Minibinder substitutions against a halobacterial DUF7344 domain

An isoleucine just past a pair of glycines was the landmark of this site on a DUF7344 domain-containing protein from Halobacteria. Two helices and a loop of the starting 67-residue, three-helix binder converged on it. All structures and effects on binding here were computed, and are best taken as plausible estimates rather than measurements.

Target sequence: MAEGTLHLREEIHTGGIIEEVLYLFSSERRRITIHILHEVDSEASGRAGIMSHEQLAEQVAAVENGCHVDCVDRQSRKSAKVGLRQNHLPVLDEFGIVEWNKRSGSILTTTQTREFGSLLKTIEFAIRRVEISDTDRRRS

Starting binder: MKSKRERLEELFQLLRSFKKEVKEQGLTEDEAFKLLLALLREFNKNEGEGSVSEEAFARAYVDRMFQ

Backbone model:
Amino acid sequence: MAEGTLHLREEIHTGGIIEEVLYLFSSERRRITIHILHEVDSEASGRAGIMSHEQLAEQVAAVENGCHVDCVDRQSRKSAKVGLRQNHLPVLDEFGIVEWNKRSGSILTTTQTREFGSLLKTIEFAIRRVEISDTDRRRS
Amino acid sequence: MKSKRERLEELFQLLRSFKKEVKEQGLTEDEAFKLLLALLREFNKNEGEGSVSEEAFARAYVDRMFQ
Repeated sequence: MAEGTLHLREEIHTGGIIEEVLYLFSSERRRITIHILHEVDSEASGRAGIMSHEQLAEQVAAVENGCHVDCVDRQSRKSAKVGLRQNHLPVLDEFGIVEWNKRSGSILTTTQTREFGSLLKTIEFAIRRVEISDTDRRRS
Repeated sequence: MKSKRERLEELFQLLRSFKKEVKEQGLTEDEAFKLLLALLREFNKNEGEGSVSEEAFARAYVDRMFQ
């Protein structure tokens, strides 16, 4: 009975755009990042939203730990910062969901930020049900 | 050859047009699901073989629209 349930897996990325979008939504940290950037874009009132890599890492870690940025420990900030640089910002930049300047560390929202954030809100319930499944037992 | 940015923009155009059609025609949930699935399958035709991803995506999207 898999009606209304999205099956997200680590997939090769030879699929079409739908498979690539589902891959982009497969990471909880990446979903958190998208939501934060969507809010930043909304607050910018028609201009591109802007954050530093450091600011984004702090906010991601705060959401992951369920606490204010003032309560986020150093290890959590460092983990988010590394993951954003190595995994999430490169792919979001490639799709045009953000514009990331690696040299300065600045991250600008784009018109795709809003559309992508809205899409995530539309389907994230189905995504979250798949993540709860115990079918992926890889721990190492 | 289309970039990942261009392909994503085309997907959003398709979704916007789909939502407009659902509203204008007063489609039921089942009709909307069948329409979106058909649109996504056609859209993905030149990027690879049909997959279960289009069906799962369409189901999730339409389920949310009709909540």

That isoleucine, Ile18, belonged to a hydrophobic surface that included the target's Ile17, Leu22, Phe95, Phe116, Leu119 and Ile123, bordered by the acidic Glu19, Glu20, Glu99 and Glu115. Each mutant was made from the running best, initially the starting binder, and compared with it. All substitutions were in the binder.

F12R, in helix 1, was predicted to be strongly deleterious. The binder's Phe12 had lain against the target's Gln112, Glu115, Phe116 and Leu119, whereas arginine reached only Glu115 and Phe116. New polar contacts formed elsewhere, but the salt bridge from binder Arg16 to Glu115 disappeared. A charged group probably made a poor cover for this largely nonpolar patch, even with a glutamate beside it.

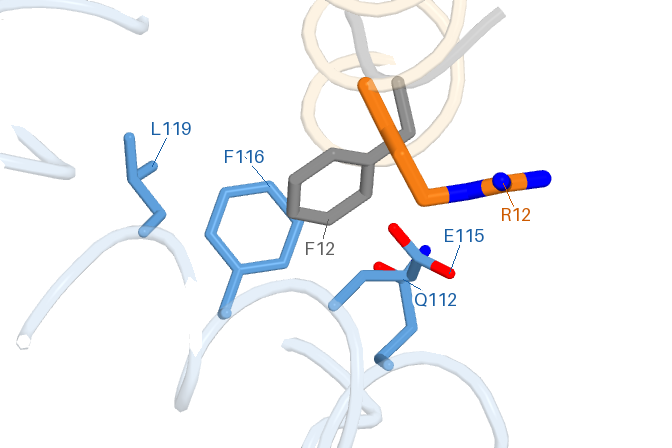
F12R beside target Gln112, Glu115, Phe116 and Leu119, with the old side chain gray, the new one orange and target residues blue. Each close-up shows one of several predicted models, with close polar atoms joined by dashes; the text follows the consensus of the predictions, so the two can differ.

Pairing F12R with F57M in helix 3 was also predicted to be strongly deleterious. The binder's Phe57 had bridged the target's Ile18, Leu22, Leu119 and Ile123, and the mutant could not be placed reliably on the target. Since F12R had fared badly alone, this said little about methionine at 57.

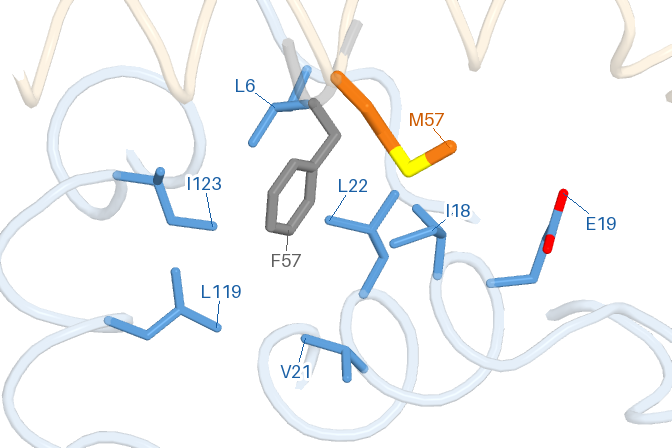
F57M, overlaid on the earlier pose, near target Ile18, Leu22, Leu119 and Ile123.

L11Q with R16E, both in helix 1, had a severely deleterious predicted effect. The binder's Leu11 had rested on target Ile18, and its Arg16 had paired with target Glu115. No dependable binding mode emerged. A polar amide against isoleucine and an acid facing another acid were both plausible causes.

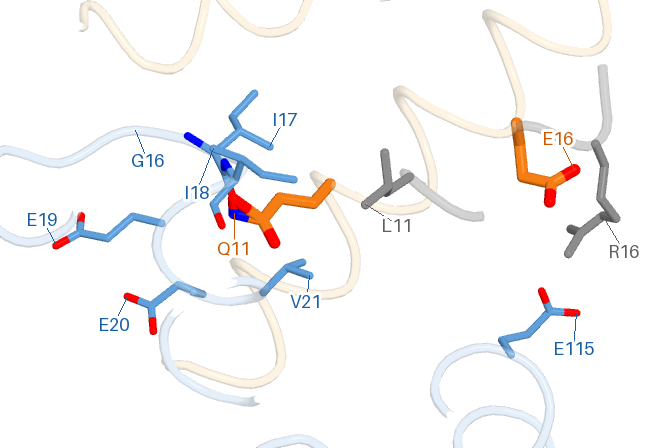
L11Q and R16E with target Ile17, Ile18 and Glu115.

The helix 1 mutant carrying L8I and F12Y was predicted to be highly deleterious. At binder position 8, isoleucine kept the target's Phe95 and Phe116 but exchanged Ile97 for Ile17. Tyrosine at 12 retained only Glu115, giving up Gln112, Phe116 and Leu119. Its hydroxyl may have been hard to bury, though the branched isoleucine could also have disturbed the fit.

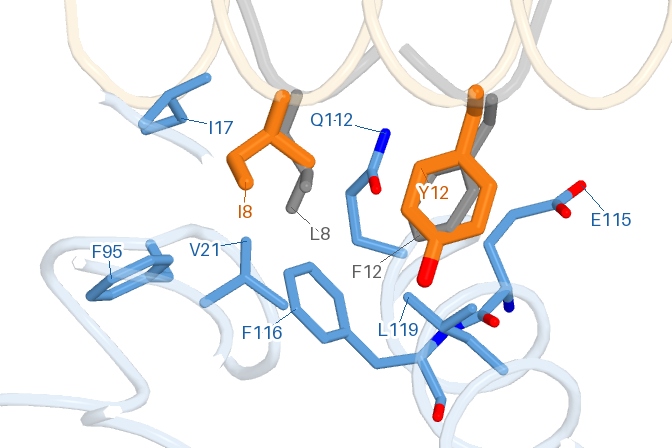
L8I and F12Y among target Ile17, Phe95, Glu115, Phe116 and Leu119.

E54K and A60K, together in helix 3, were predicted to be very deleterious. The binder's Glu54 had sat near target Glu19, a like charge, and its Ala60 had fitted against target Leu6 and Ile123. The model found no convincing pose. Any relief of repulsion may have been outweighed by forcing a long, charged lysine into the alanine's nonpolar niche.

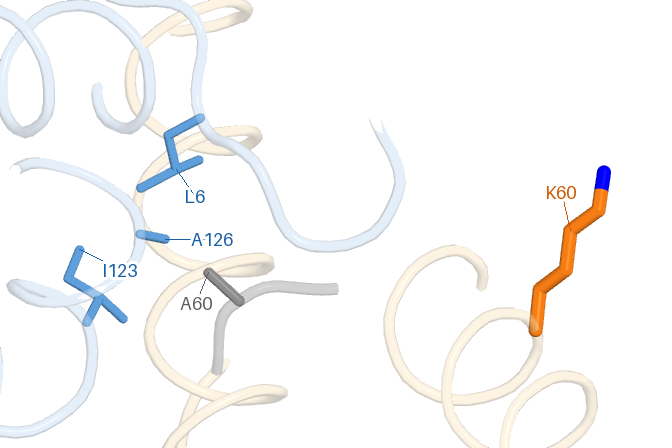
A60K, superimposed on the earlier pose, near target Leu6, Ile123 and Ala126.

For A60N with R64K, also in helix 3, the prediction was again strongly deleterious. Asparagine lost the alanine's contacts with target Leu6 and Ile123 and only grazed Thr122, while lysine lay against Thr122 as arginine had. This suggested that position 60 disliked larger polar residues, although neither substitution there was tested alone.

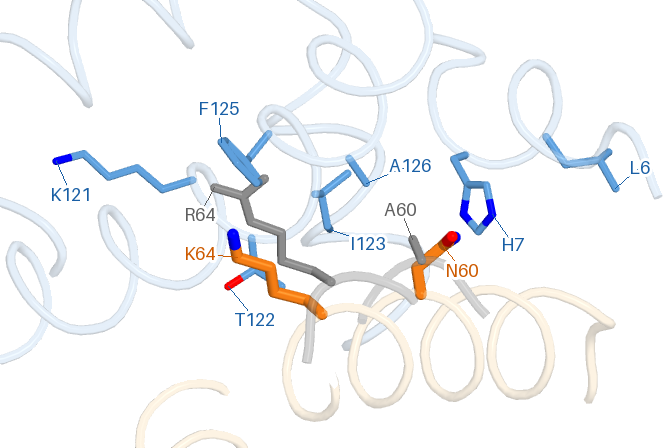
A60N and R64K near target Leu6, Thr122 and Ile123.

L40V, in helix 2, was predicted to be neutral and was not kept. Leucine had only brushed target Ile18, and valine sat more firmly against it. Either aliphatic side chain apparently served.

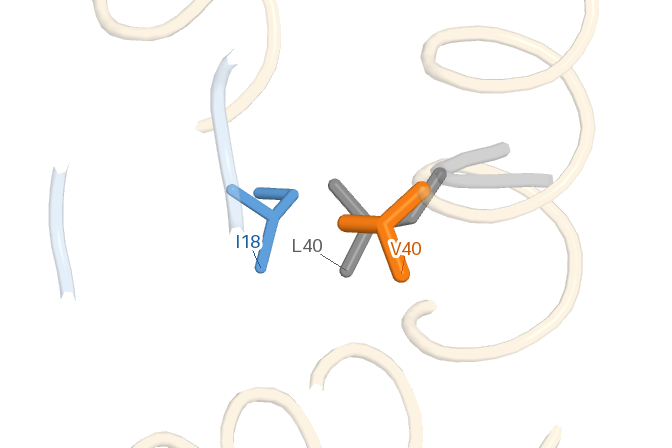
L40V next to target Ile18.

A56F, in helix 3, was predicted to be beneficial and became the running best. Alanine had made only glancing contact with the target's Thr5 and Leu6. Phenylalanine reached Leu22, Ala126, Ile127 and Val130, and the gain most likely came from covering a hydrophobic patch that a methyl group could not reach.

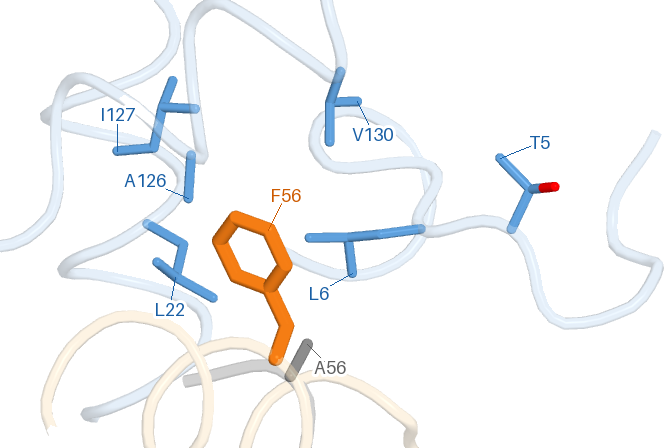
A56F with target Leu6, Leu22, Ala126, Ile127 and Val130.

On the new background, K4R in helix 1 was neutral in the prediction and was dropped. Arginine preserved lysine's salt bridge to target Glu20 and its packing against Glu94 and Phe95, and added a salt bridge to Glu94. Meanwhile, binder Leu8 moved from the target's Phe95 and Ile97 to Ile17, which perhaps offset the extra ion pair.

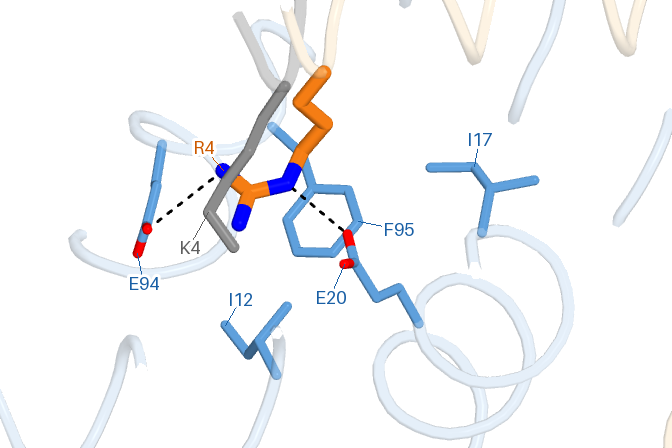
K4R near target Glu20, Glu94 and Phe95.

N44H, in the loop before helix 3, was predicted to be deleterious. In the running best, Asn44 had hydrogen-bonded to target Glu19 and to the backbone of Ile17 and Ile18. Histidine still lay against Gly16 and Ile18, but of those bonds it kept only the one to Ile18. The compact amide seemed better shaped than a ring for this stretch of backbone.

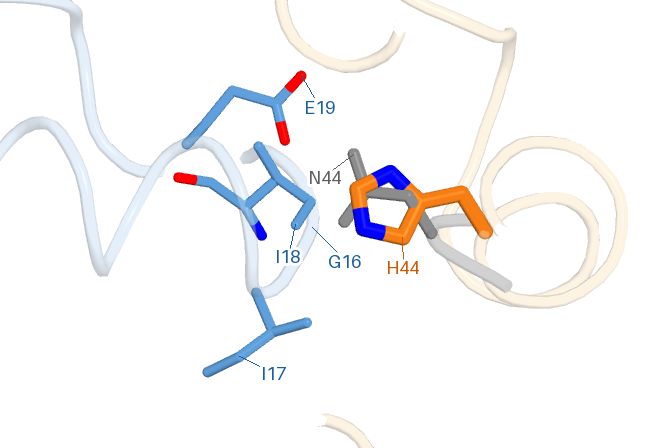
N44H alongside target Gly16, Ile17, Ile18 and Glu19.

F12M in helix 1 with F43V in helix 2 was predicted to be beneficial, and both were carried forward. Methionine let go of target Gln112 but held Glu115, Phe116 and Leu119, preserving the Leu119 contact that arginine and tyrosine had lost. Valine largely withdrew from target Ile17, which binder Leu11 now contacted, and binder Leu15 gained Leu119. The smaller side chains may have let helix 1 settle more closely, but the benefit could not be assigned to either one.

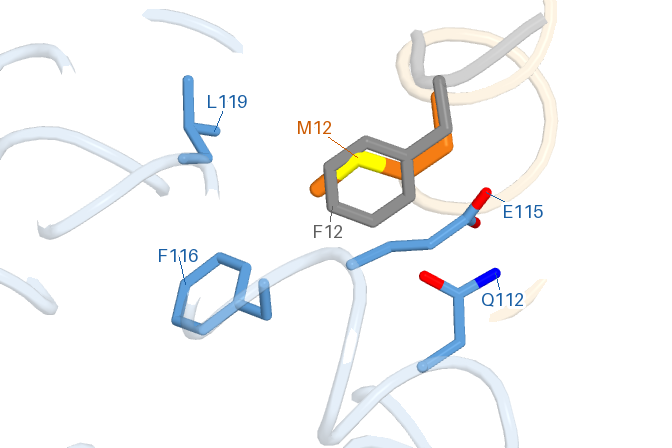
F12M with target Gln112, Glu115, Phe116 and Leu119.

D63V, in helix 3, was predicted to be strongly deleterious. Neither side chain touched the target consistently, yet the binder shifted, separating its Lys4 from target Glu20, its Leu8 from Ile97 and its Met12 from Leu119. Contacts at position 63 did not explain this, though valine's low helix propensity might have contributed.

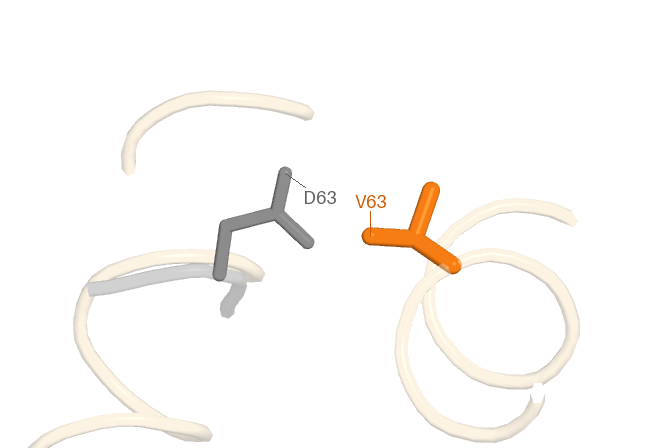
D63V, with the old binder overlaid on the new pose and no target residue close enough to draw.

Combining R16K in helix 1 with F57Y in helix 3 gave a strongly deleterious prediction. Lysine maintained the salt bridge to target Glu115, and tyrosine kept Ile18, Leu119 and Ile123 while adding Leu22. Binder Leu11 lost target Ile17, and binder Glu54 approached Glu19. These modest changes hardly accounted for so large a drop, but burying a hydroxyl among aliphatic residues was a possible cost.

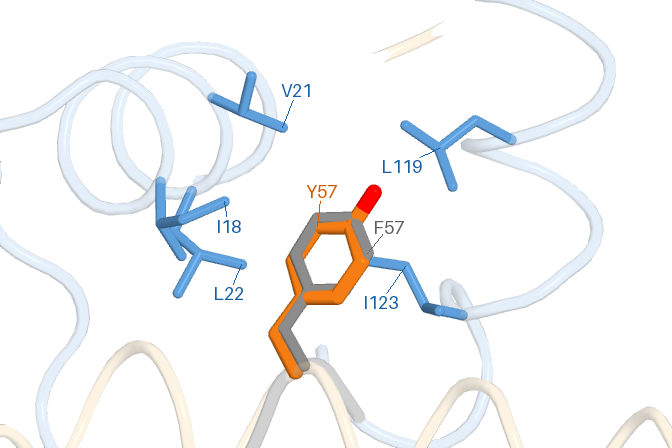
F57Y among target Ile18, Leu22, Leu119 and Ile123.

S51T, near the start of helix 3, was predicted to be neutral and was set aside. Serine had no stable target contact in the running best. Threonine hydrogen-bonded to target Glu19, but binder Glu54 also drew near that acid, possibly cancelling the gain.

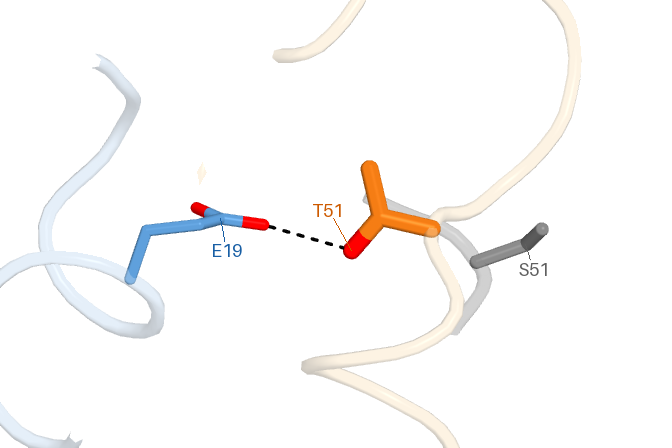
S51T beside target Glu19.

A neutral effect was predicted for F33Y in helix 2, so the running best stood. Neither ring made lasting contact with the target. Binder Glu54 again approached target Glu19, without evident cost.

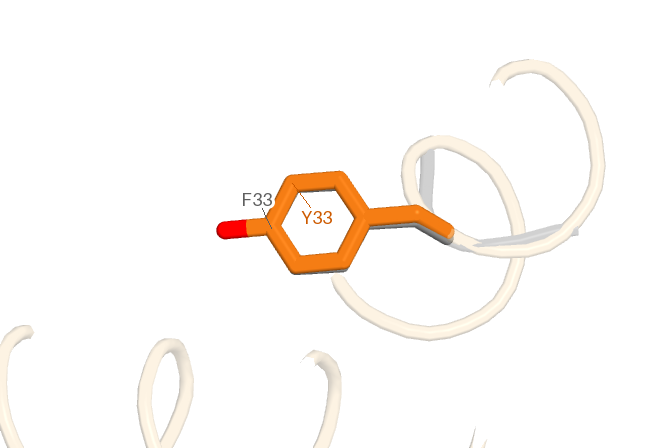
F33Y, with no target residue near enough to be shown.

R5F in helix 1 with E54Y in helix 3 was predicted to be severely deleterious. The binder's Arg5 had lain across target Phe95 and Gly96 and formed a salt bridge with Glu99, while its Glu54 had only skimmed Ile18. The mutant had no trustworthy pose. Losing the salt bridge was a reasonable suspect, though the tyrosine could not be excluded.

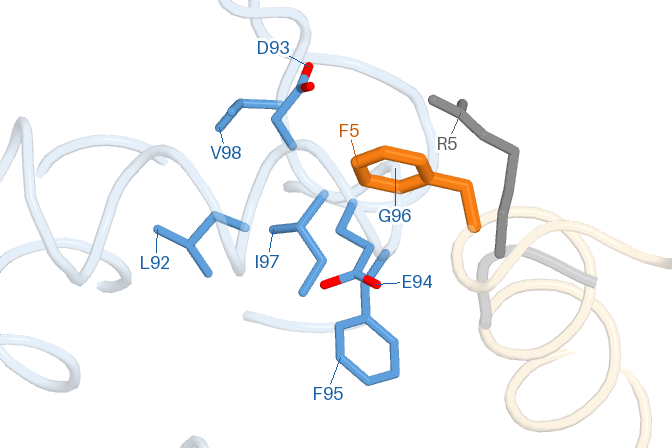
R5F, placed on the earlier pose, near target Asp93, Phe95 and Gly96.

The best design overall carried F12M, F43V and A56F. It was predicted to be far better than the start, with a confidently modelled interface.

Final binder: MKSKRERLEELMQLLRSFKKEVKEQGLTEDEAFKLLLALLREVNKNEGEGSVSEEFFARAYVDRMFQ

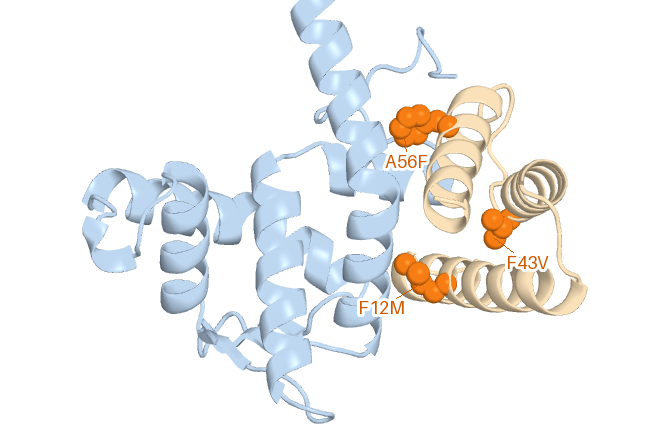
The final complex, with the target pale blue, the binder pale orange and the side chains that differ from the start as orange spheres.

The predictions favored a continuous nonpolar face on binder helices 1 and 3. The clearest gain came from a large hydrophobic residue at 56, against the target's Leu22, Ala126, Ile127 and Val130. Beside it, the favored design kept Phe57 on Ile18, Leu119 and Ile123, and a small Ala60 on Ile123. In helix 1, Leu8 covered Phe95, Ile97 and Phe116, Leu11 covered Ile17 and Ile18, and position 12 suited a hydrophobic side chain reaching Phe116 and Leu119, with methionine favored in combination with Val43.

Around that core, the predictions favored Asn44 for hydrogen bonding to the target's backbone at Ile17 and Ile18, and basic residues at binder positions 4, 5, 7 and 16 facing the target's Glu20, Glu99 and Glu115. Extra polar contacts from positions 4 and 51 brought no predicted gain. The changes to avoid were histidine at 44, valine at 63, and charged or polar groups at 11, 12, 57 and 60, although most of that last evidence came from double mutants.